The starting design is a 90-residue helical minibinder that sits against an ASCH domain-containing protein from Candidatus Moranbacteria. Its third and fourth helices form most of the interface, with a little help from the first.

Target sequence: MNTITFPKNEWDDIKLRLKNKKTVCTLRVDDEYGKYKTGDVLKTEWDLNVKIISVNKVSGGIDGLKKDYEFFDKLTEEMIQDLTSYEKIEIITLEAA

Starting design: MEKPFYGKNLEEYEEAVRSMVAILREEKRESRSPDMKEFLSDLIKLLSSGEPVRESDIKDLFRRYYGRMSKKDKREMISIFLSVFNRLYE

Predicted starting complex, target first:
Amino acid sequence: MNTITFPKNEWDDIKLRLKNKKTVCTLRVDDEYGKYKTGDVLKTEWDLNVKIISVNKVSGGIDGLKKDYEFFDKLTEEMIQDLTSYEKIEIITLEAA
Amino acid sequence: MEKPFYGKNLEEYEEAVRSMVAILREEKRESRSPDMKEFLSDLIKLLSSGEPVRESDIKDLFRRYYGRMSKKDKREMISIFLSVFNRLYE
Repeated sequence: MNTITFPKNEWDDIKLRLKNKKTVCTLRVDDEYGKYKTGDVLKTEWDLNVKIISVNKVSGGIDGLKKDYEFFDKLTEEMIQDLTSYEKIEIITLEAA
Repeated sequence: MEKPFYGKNLEEYEEAVRSMVAILREEKRESRSPDMKEFLSDLIKLLSSGEPVRESDIKDLFRRYYGRMSKKDKREMISIFLSVFNRLYE
């Protein structure tokens, strides 16, 4: 079984959402792009398994990011500009397995 | 009466702030980036001001620091930014 890791600042929020049976939305860019597929069951660092329920490869710059990224309206303009400049960006949605 | 803190009453907001500040203090202690430490210190100060924080205040702080960061640290800042919103405004 493959693993998935998250930035430590996200750990408590992600664990709380998974405990409450909510989905988690996270970004993967550049060298972290393409590591996961829909249906993958992955081990976290918390003895908890997650399942990838979608992988959306962002295209179309700002319009694509706005369409596919749940938190687009929260981002600052500079963050949006930087995200649309990555060569490889995908949005992963997952849930507790 | 409508909730003034983006869907929270005052007690819920203060609990969310305490939880977030504890996480940010740990992130600050673990970071080896001086710019990230400075950013986290200011974010902790903003959240701990004793007054409810507005979305615009948070965005202004991130705008002040974001351009100074490395590519790796910018990705971390976006993660922190979204974590703040998940805890305070959700």

Every structure and effect described here is computed, and none comes from a binding experiment.

The binder's Phe62, Tyr66, Ile78 and Phe81 gather around target Met79. Polar contacts flank this hydrophobic cluster: binder Ser79 hydrogen-bonds to target Asn9 and Glu10, and binder Lys71 pairs with target Asp30. Each mutant is built on the best design so far and compared with it.

## Mutant 1: S83L

Engineered into the starting design, S83L is predicted to loosen binding. Binder Ser83, on helix 4, only grazes target Asn9 and Asp13. A bulky, greasy leucine may suit those polar neighbors poorly, but the mutant cannot be placed reliably enough to check. Serine stays.

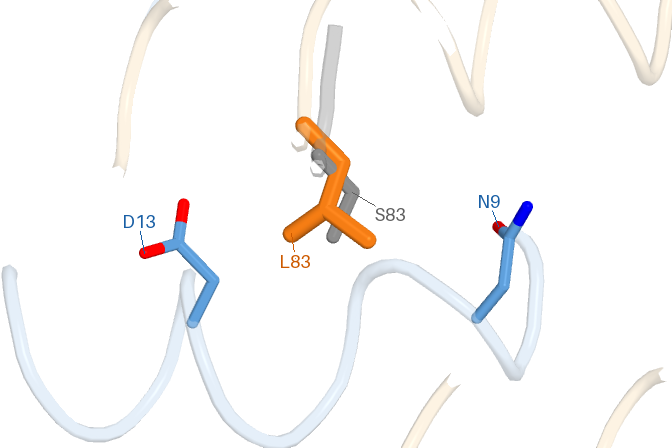
S83L beside target Asn9 and Asp13, with the old side chain in gray, the new one in orange and target residues in blue. Only one of the repeated predictions is pictured each time, with dashes for its possible hydrogen bonds; only those that persist from model to model count as bonds in the text.

## Mutant 2: E55Q and I78A

As a result of E55Q and I78A, predicted affinity drops. Binder Glu55, on helix 3, hardly reaches target Lys74, whereas Ile78, on helix 4, rests against target Met79 and Leu83. Trimming that hydrophobic contact is the likelier cause, though the substitutions come together and the mutant's placement is uncertain. Neither is kept.

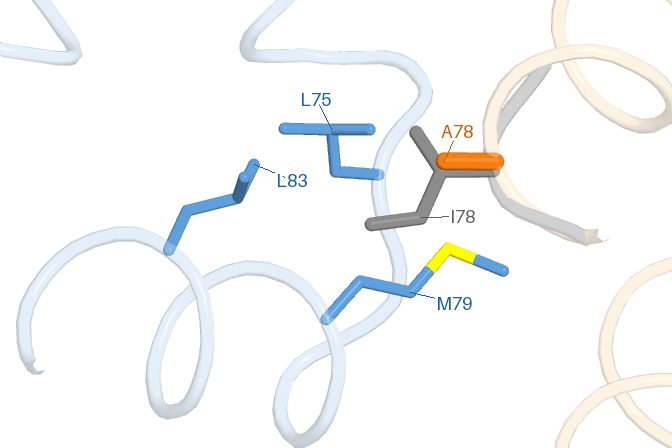
I78A laid onto the earlier design's pose, with target Leu75, Met79 and Leu83.

## Mutant 3: K71R

Relative to the starting design, K71R greatly strengthens the modelled association. On helix 4, the lysine forms a salt bridge with target Asp30 and leans on target Tyr86. Arginine gives up the bridge, keeps the tyrosine contact and hydrogen-bonds to target Ser85.

Elsewhere, binder Arg75 settles against target Tyr86, and the binder's Ser83 and Ser79 backbone gain hydrogen bonds to target Asn9, while binder Glu90 loses its bridge to target Arg17. Arginine's broad, flat tip, rich in hydrogen-bond donors, may seat the whole helix better. K71R is carried forward.

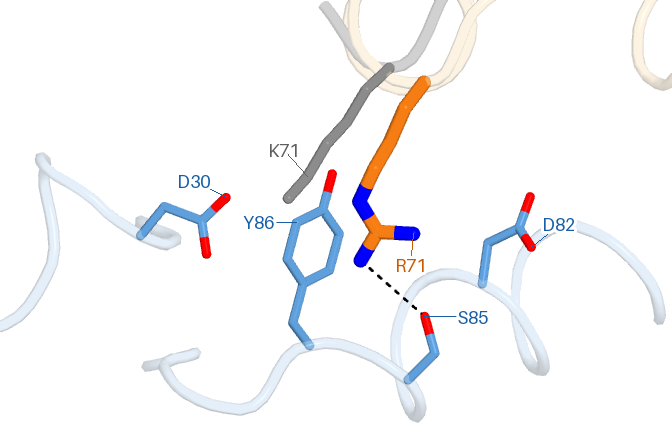
K71R with target Asp30, Asp82, Ser85 and Tyr86.

## Mutant 4: E90D

E90D leaves the design a weaker binder in the prediction. Glu90, at the binder's tail end, now lies against target Lys74 and forms a salt bridge with it. Aspartate has the same charge but holds no lasting contact, probably because it is one carbon shorter. Binder Leu82 also loses its contact with target Leu75. Glutamate stays.

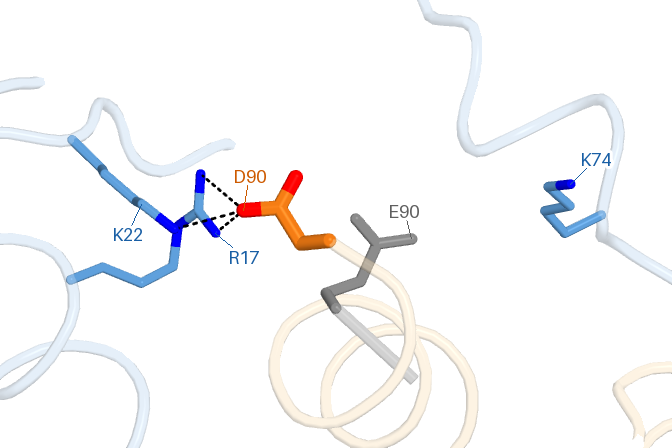
E90D with target Arg17, Lys22 and Lys74.

## Mutant 5: Y66F and R71Q

Introduced together, Y66F and R71Q are predicted to loosen binding sharply. Binder Tyr66, on helix 3, covers target Glu78, Met79 and Asp82 and hydrogen-bonds to the aspartate, while binder Arg71 engages target Ser85 and Tyr86. The pair removes a hydroxyl and a positive charge, but with no dependable structure, this mutant alone cannot tell us which matters. It is set aside.

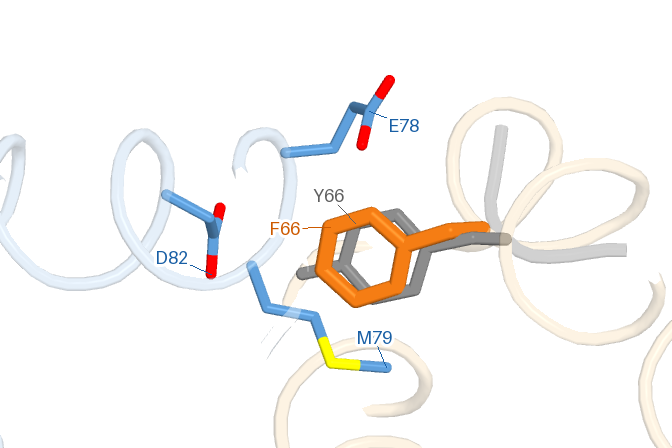
Y66F with target Glu78, Met79 and Asp82.

## Mutant 6: R87Y

With R87Y, a great deal of computed affinity is lost. Binder Arg87, on helix 4, forms a salt bridge with target Asp12. The neutral tyrosine lies against target Lys22 instead, and the binder shifts. New contacts form with target Lys74 and Leu75, but others with target Asn9, Asp82 and Tyr86 disappear. The charge pair may help hold the binder in register, and arginine stays.

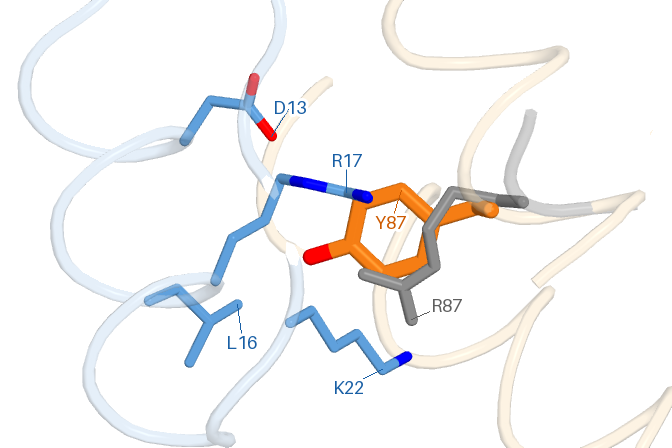
R87Y with target Asp13, Leu16, Arg17 and Lys22, the old binder laid onto the new pose.

## Mutant 7: Y66F

Relative to the best design so far, Y66F alone strengthens the predicted association. Phenylalanine keeps the packing against target Glu78, Met79 and Asp82 without the hydrogen bond. Binder Lys74 also goes from a salt bridge with target Asp82 to simple contact.

The ring seems to be what this site needs, although losing polar contacts does not explain a gain. The result also suggests that mutant 5 suffers from R71Q, alone or in combination. Y66F joins K71R.

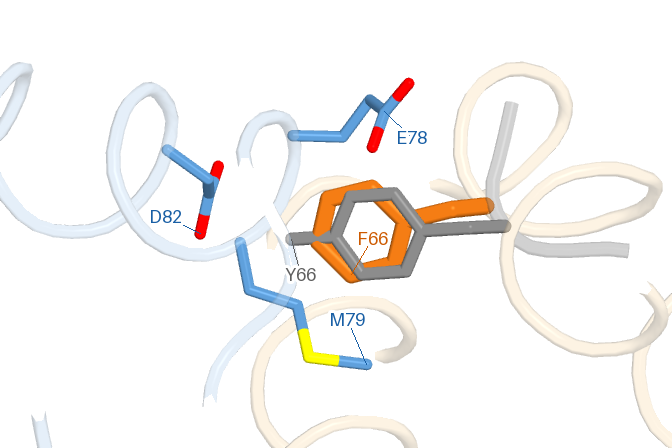
The single substitution Y66F with target Glu78, Met79 and Asp82.

## Mutant 8: R87Y alongside Phe66

On this updated design, R87Y makes for a weaker predicted binder. Here binder Arg87 bridges to both Asp12 and Asp13 of the target. Tyrosine touches both but cannot balance their charge. Contacts elsewhere are traded, including the loss of binder Glu90's bridge to target Lys74. Both tests suggest that this acidic patch prefers a positive partner, and Arg87 remains.

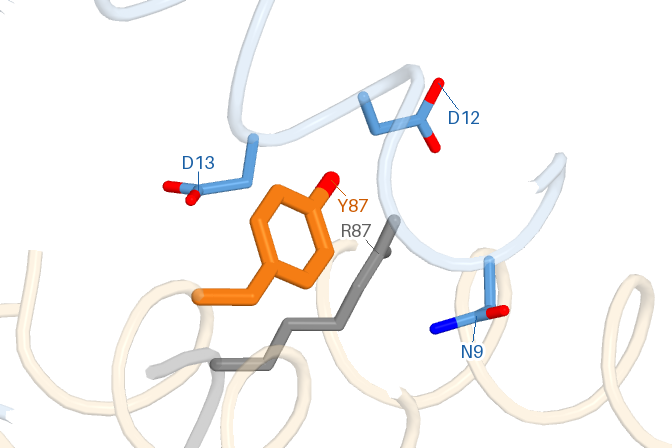
R87Y with target Asn9, Asp12 and Asp13.

## Mutant 9: R71Y

Built into the best design so far, R71Y loosens modelled binding considerably. Tyrosine still meets target Tyr86, but it hydrogen-bonds to target Asp82 in place of Ser85. Binder Arg75 leaves target Tyr86 and ends up near the like-charged target Arg28. That lost packing and likely repulsion could account for the drop. Arg71 is retained.

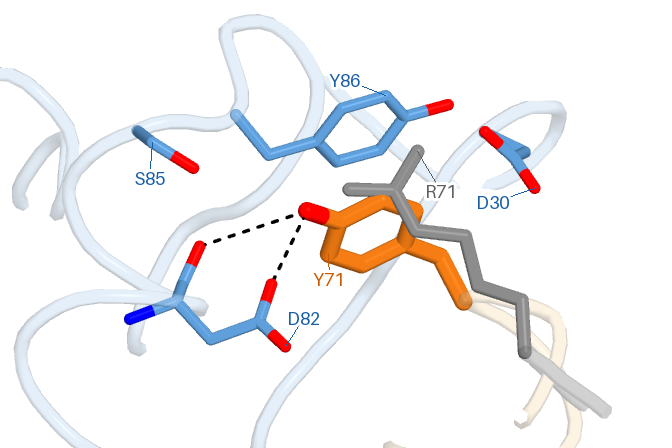
R71Y with target Asp30, Asp82, Ser85 and Tyr86.

## Mutant 10: S79A

As a result of S79A, expected affinity falls steeply. Binder Ser79, midway along helix 4, hydrogen-bonds to target Asn9 and Glu10, and its backbone also bonds to Asn9. Alanine merely touches Glu10, and binder Ser83 loses a bond to Asn9 too. One small hydroxyl appears to organize this polar network, and serine stays.

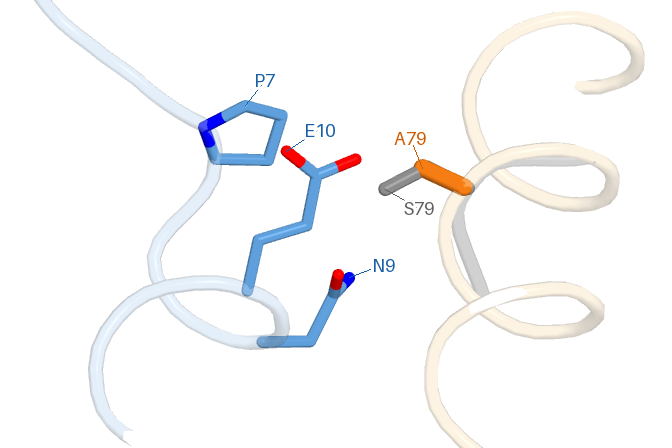
S79A with target Pro7, Asn9 and Glu10.

## Mutant 11: F85A

Compared with the best design so far, F85A greatly weakens the computed association. Binder Phe85, on helix 4, only brushes target Lys74, and alanine makes no persistent contact. Binder Ser83 also loses a hydrogen bond to target Asn9. These contacts hardly explain so large an effect; perhaps the ring supports the binder's own structure. The substitution is dropped.

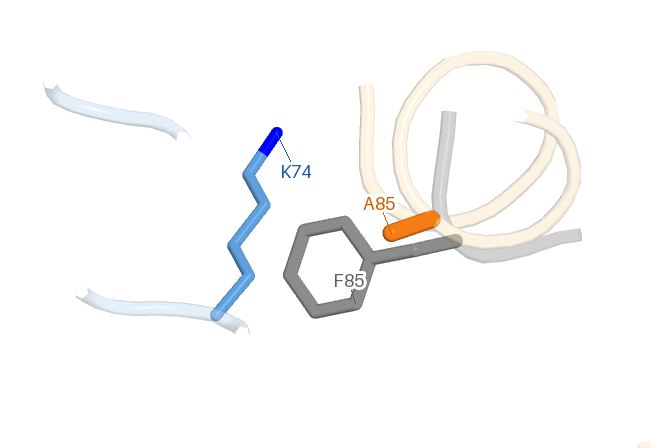
F85A with target Lys74.

## Mutant 12: N86Q

N86Q leaves the design a much weaker binder, as modelled. Binder Asn86, on helix 4, hydrogen-bonds to target Lys74, while the longer glutamine rests on target Arg17. The binder's Ser83 and Ser79 backbone also lose their bonds to target Asn9. Despite some new contacts elsewhere, the extra carbon seems to unsettle that network. Asparagine stays.

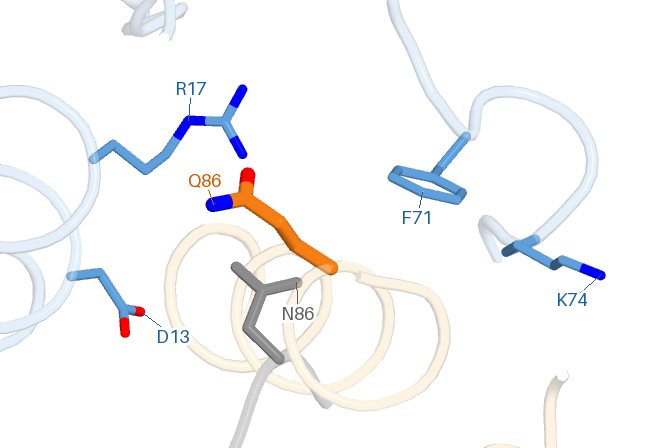
N86Q with target Asp13, Arg17, Phe71 and Lys74.

## Mutant 13: S31A

Engineered into the best design so far, S31A roughly preserves predicted binding. The position lies in a binder loop, and neither serine nor alanine keeps in touch with the target, which fits the lack of effect. It is not carried forward.

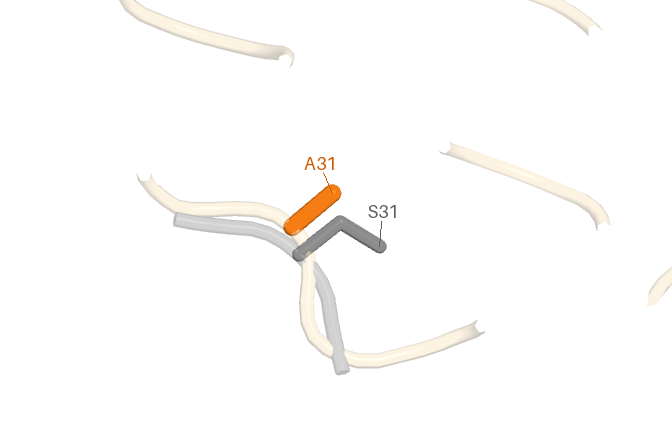
S31A, with no target residue close enough to be drawn.

## Mutant 14: F85V

With F85V, computed affinity is lost. Valine packs against target Lys74, which the phenylalanine only skims, and binder Phe81 gains contact with target Leu75, so the contacts do not explain the decline. Valine costs less than alanine does, consistent with hydrophobic bulk mattering here. Phe85 remains.

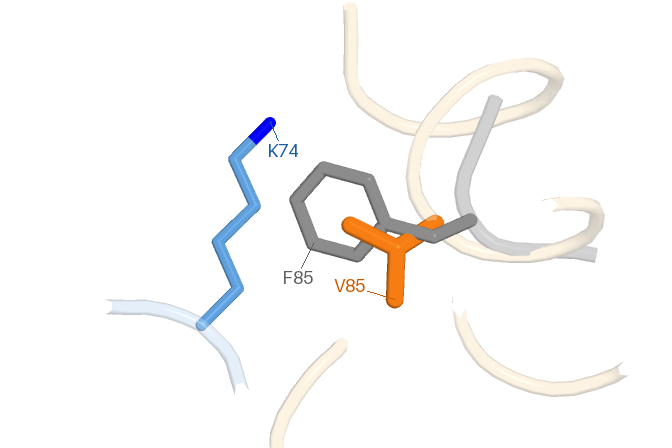
F85V with target Lys74.

## Mutant 15: E76Q and S83T

Relative to the best design so far, E76Q and S83T together strengthen the modelled association. On helix 4, binder Glu76 has no regular partner on the target, whereas glutamine hydrogen-bonds to target Asn9. Binder Thr83 keeps serine's bond to the Asn9 side chain but not the one to its backbone. Binder Arg87 loses its bridge to target Asp12.

Surrounding the asparagine with neutral hydrogen-bonding groups plausibly helps, but neither substitution is tested alone. Both are carried forward.

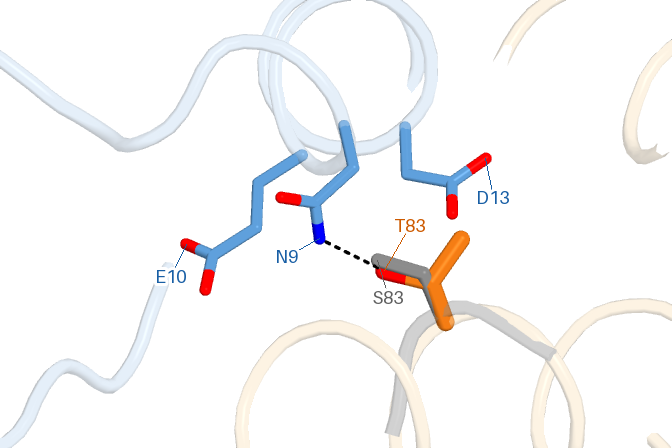
S83T with target Asn9, Glu10 and Asp13.

## Mutant 16: F81H

F81H leaves the design about as good a binder in the prediction. Binder Phe81, on helix 4, nestles among target Lys74, Leu75, Thr76 and Met79. Histidine keeps the Met79 contact and hydrogen-bonds to the backbone of target Lys74, which may offset the lost packing. Phenylalanine is kept.

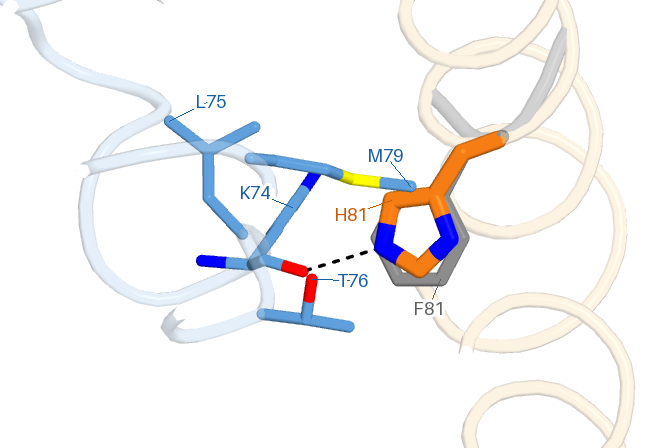
F81H with target Lys74, Leu75, Thr76 and Met79.

## What this target wants

The best design overall is mutant 15, carrying Y66F, K71R, E76Q and S83T. It is predicted to bind far better than the start, with a confidently modelled interface.

Final design: MEKPFYGKNLEEYEEAVRSMVAILREEKRESRSPDMKEFLSDLIKLLSSGEPVRESDIKDLFRRYFGRMSRKDKRQMISIFLTVFNRLYE

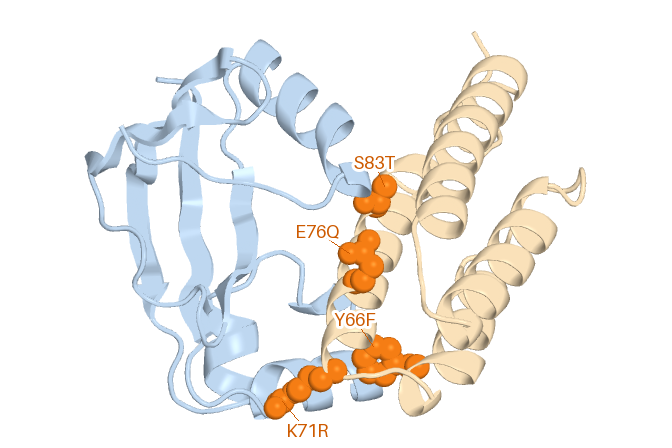
The whole final complex, with the target in pale blue, the binder in pale orange and side chains that differ from the start as orange spheres.

The predictions favor a hydrophobic cluster around target Met79, supplied by binder Phe62, Phe66, Ile78 and Phe81. Position 66 does better without a hydroxyl, and position 81 tolerates histidine. Around target Asn9 and Glu10, they favor neutral hydrogen bonding from binder Ser79, joined by Gln76 and Thr83 as a pair.

At the edges, the preferred binder residues are long and charged: Arg71 against target Ser85 and Tyr86, Arg87 at the acidic patch around target Asp13, and Glu90 reaching target Lys74.

The predictions argue against removing the binder's hydroxyl at 79, putting leucine at 83, swapping Arg71 or Arg87 for tyrosine, or shrinking Phe85, however little target it touches. They also favor exact reach, since one extra carbon at 86 or one fewer at 90 lowers computed affinity.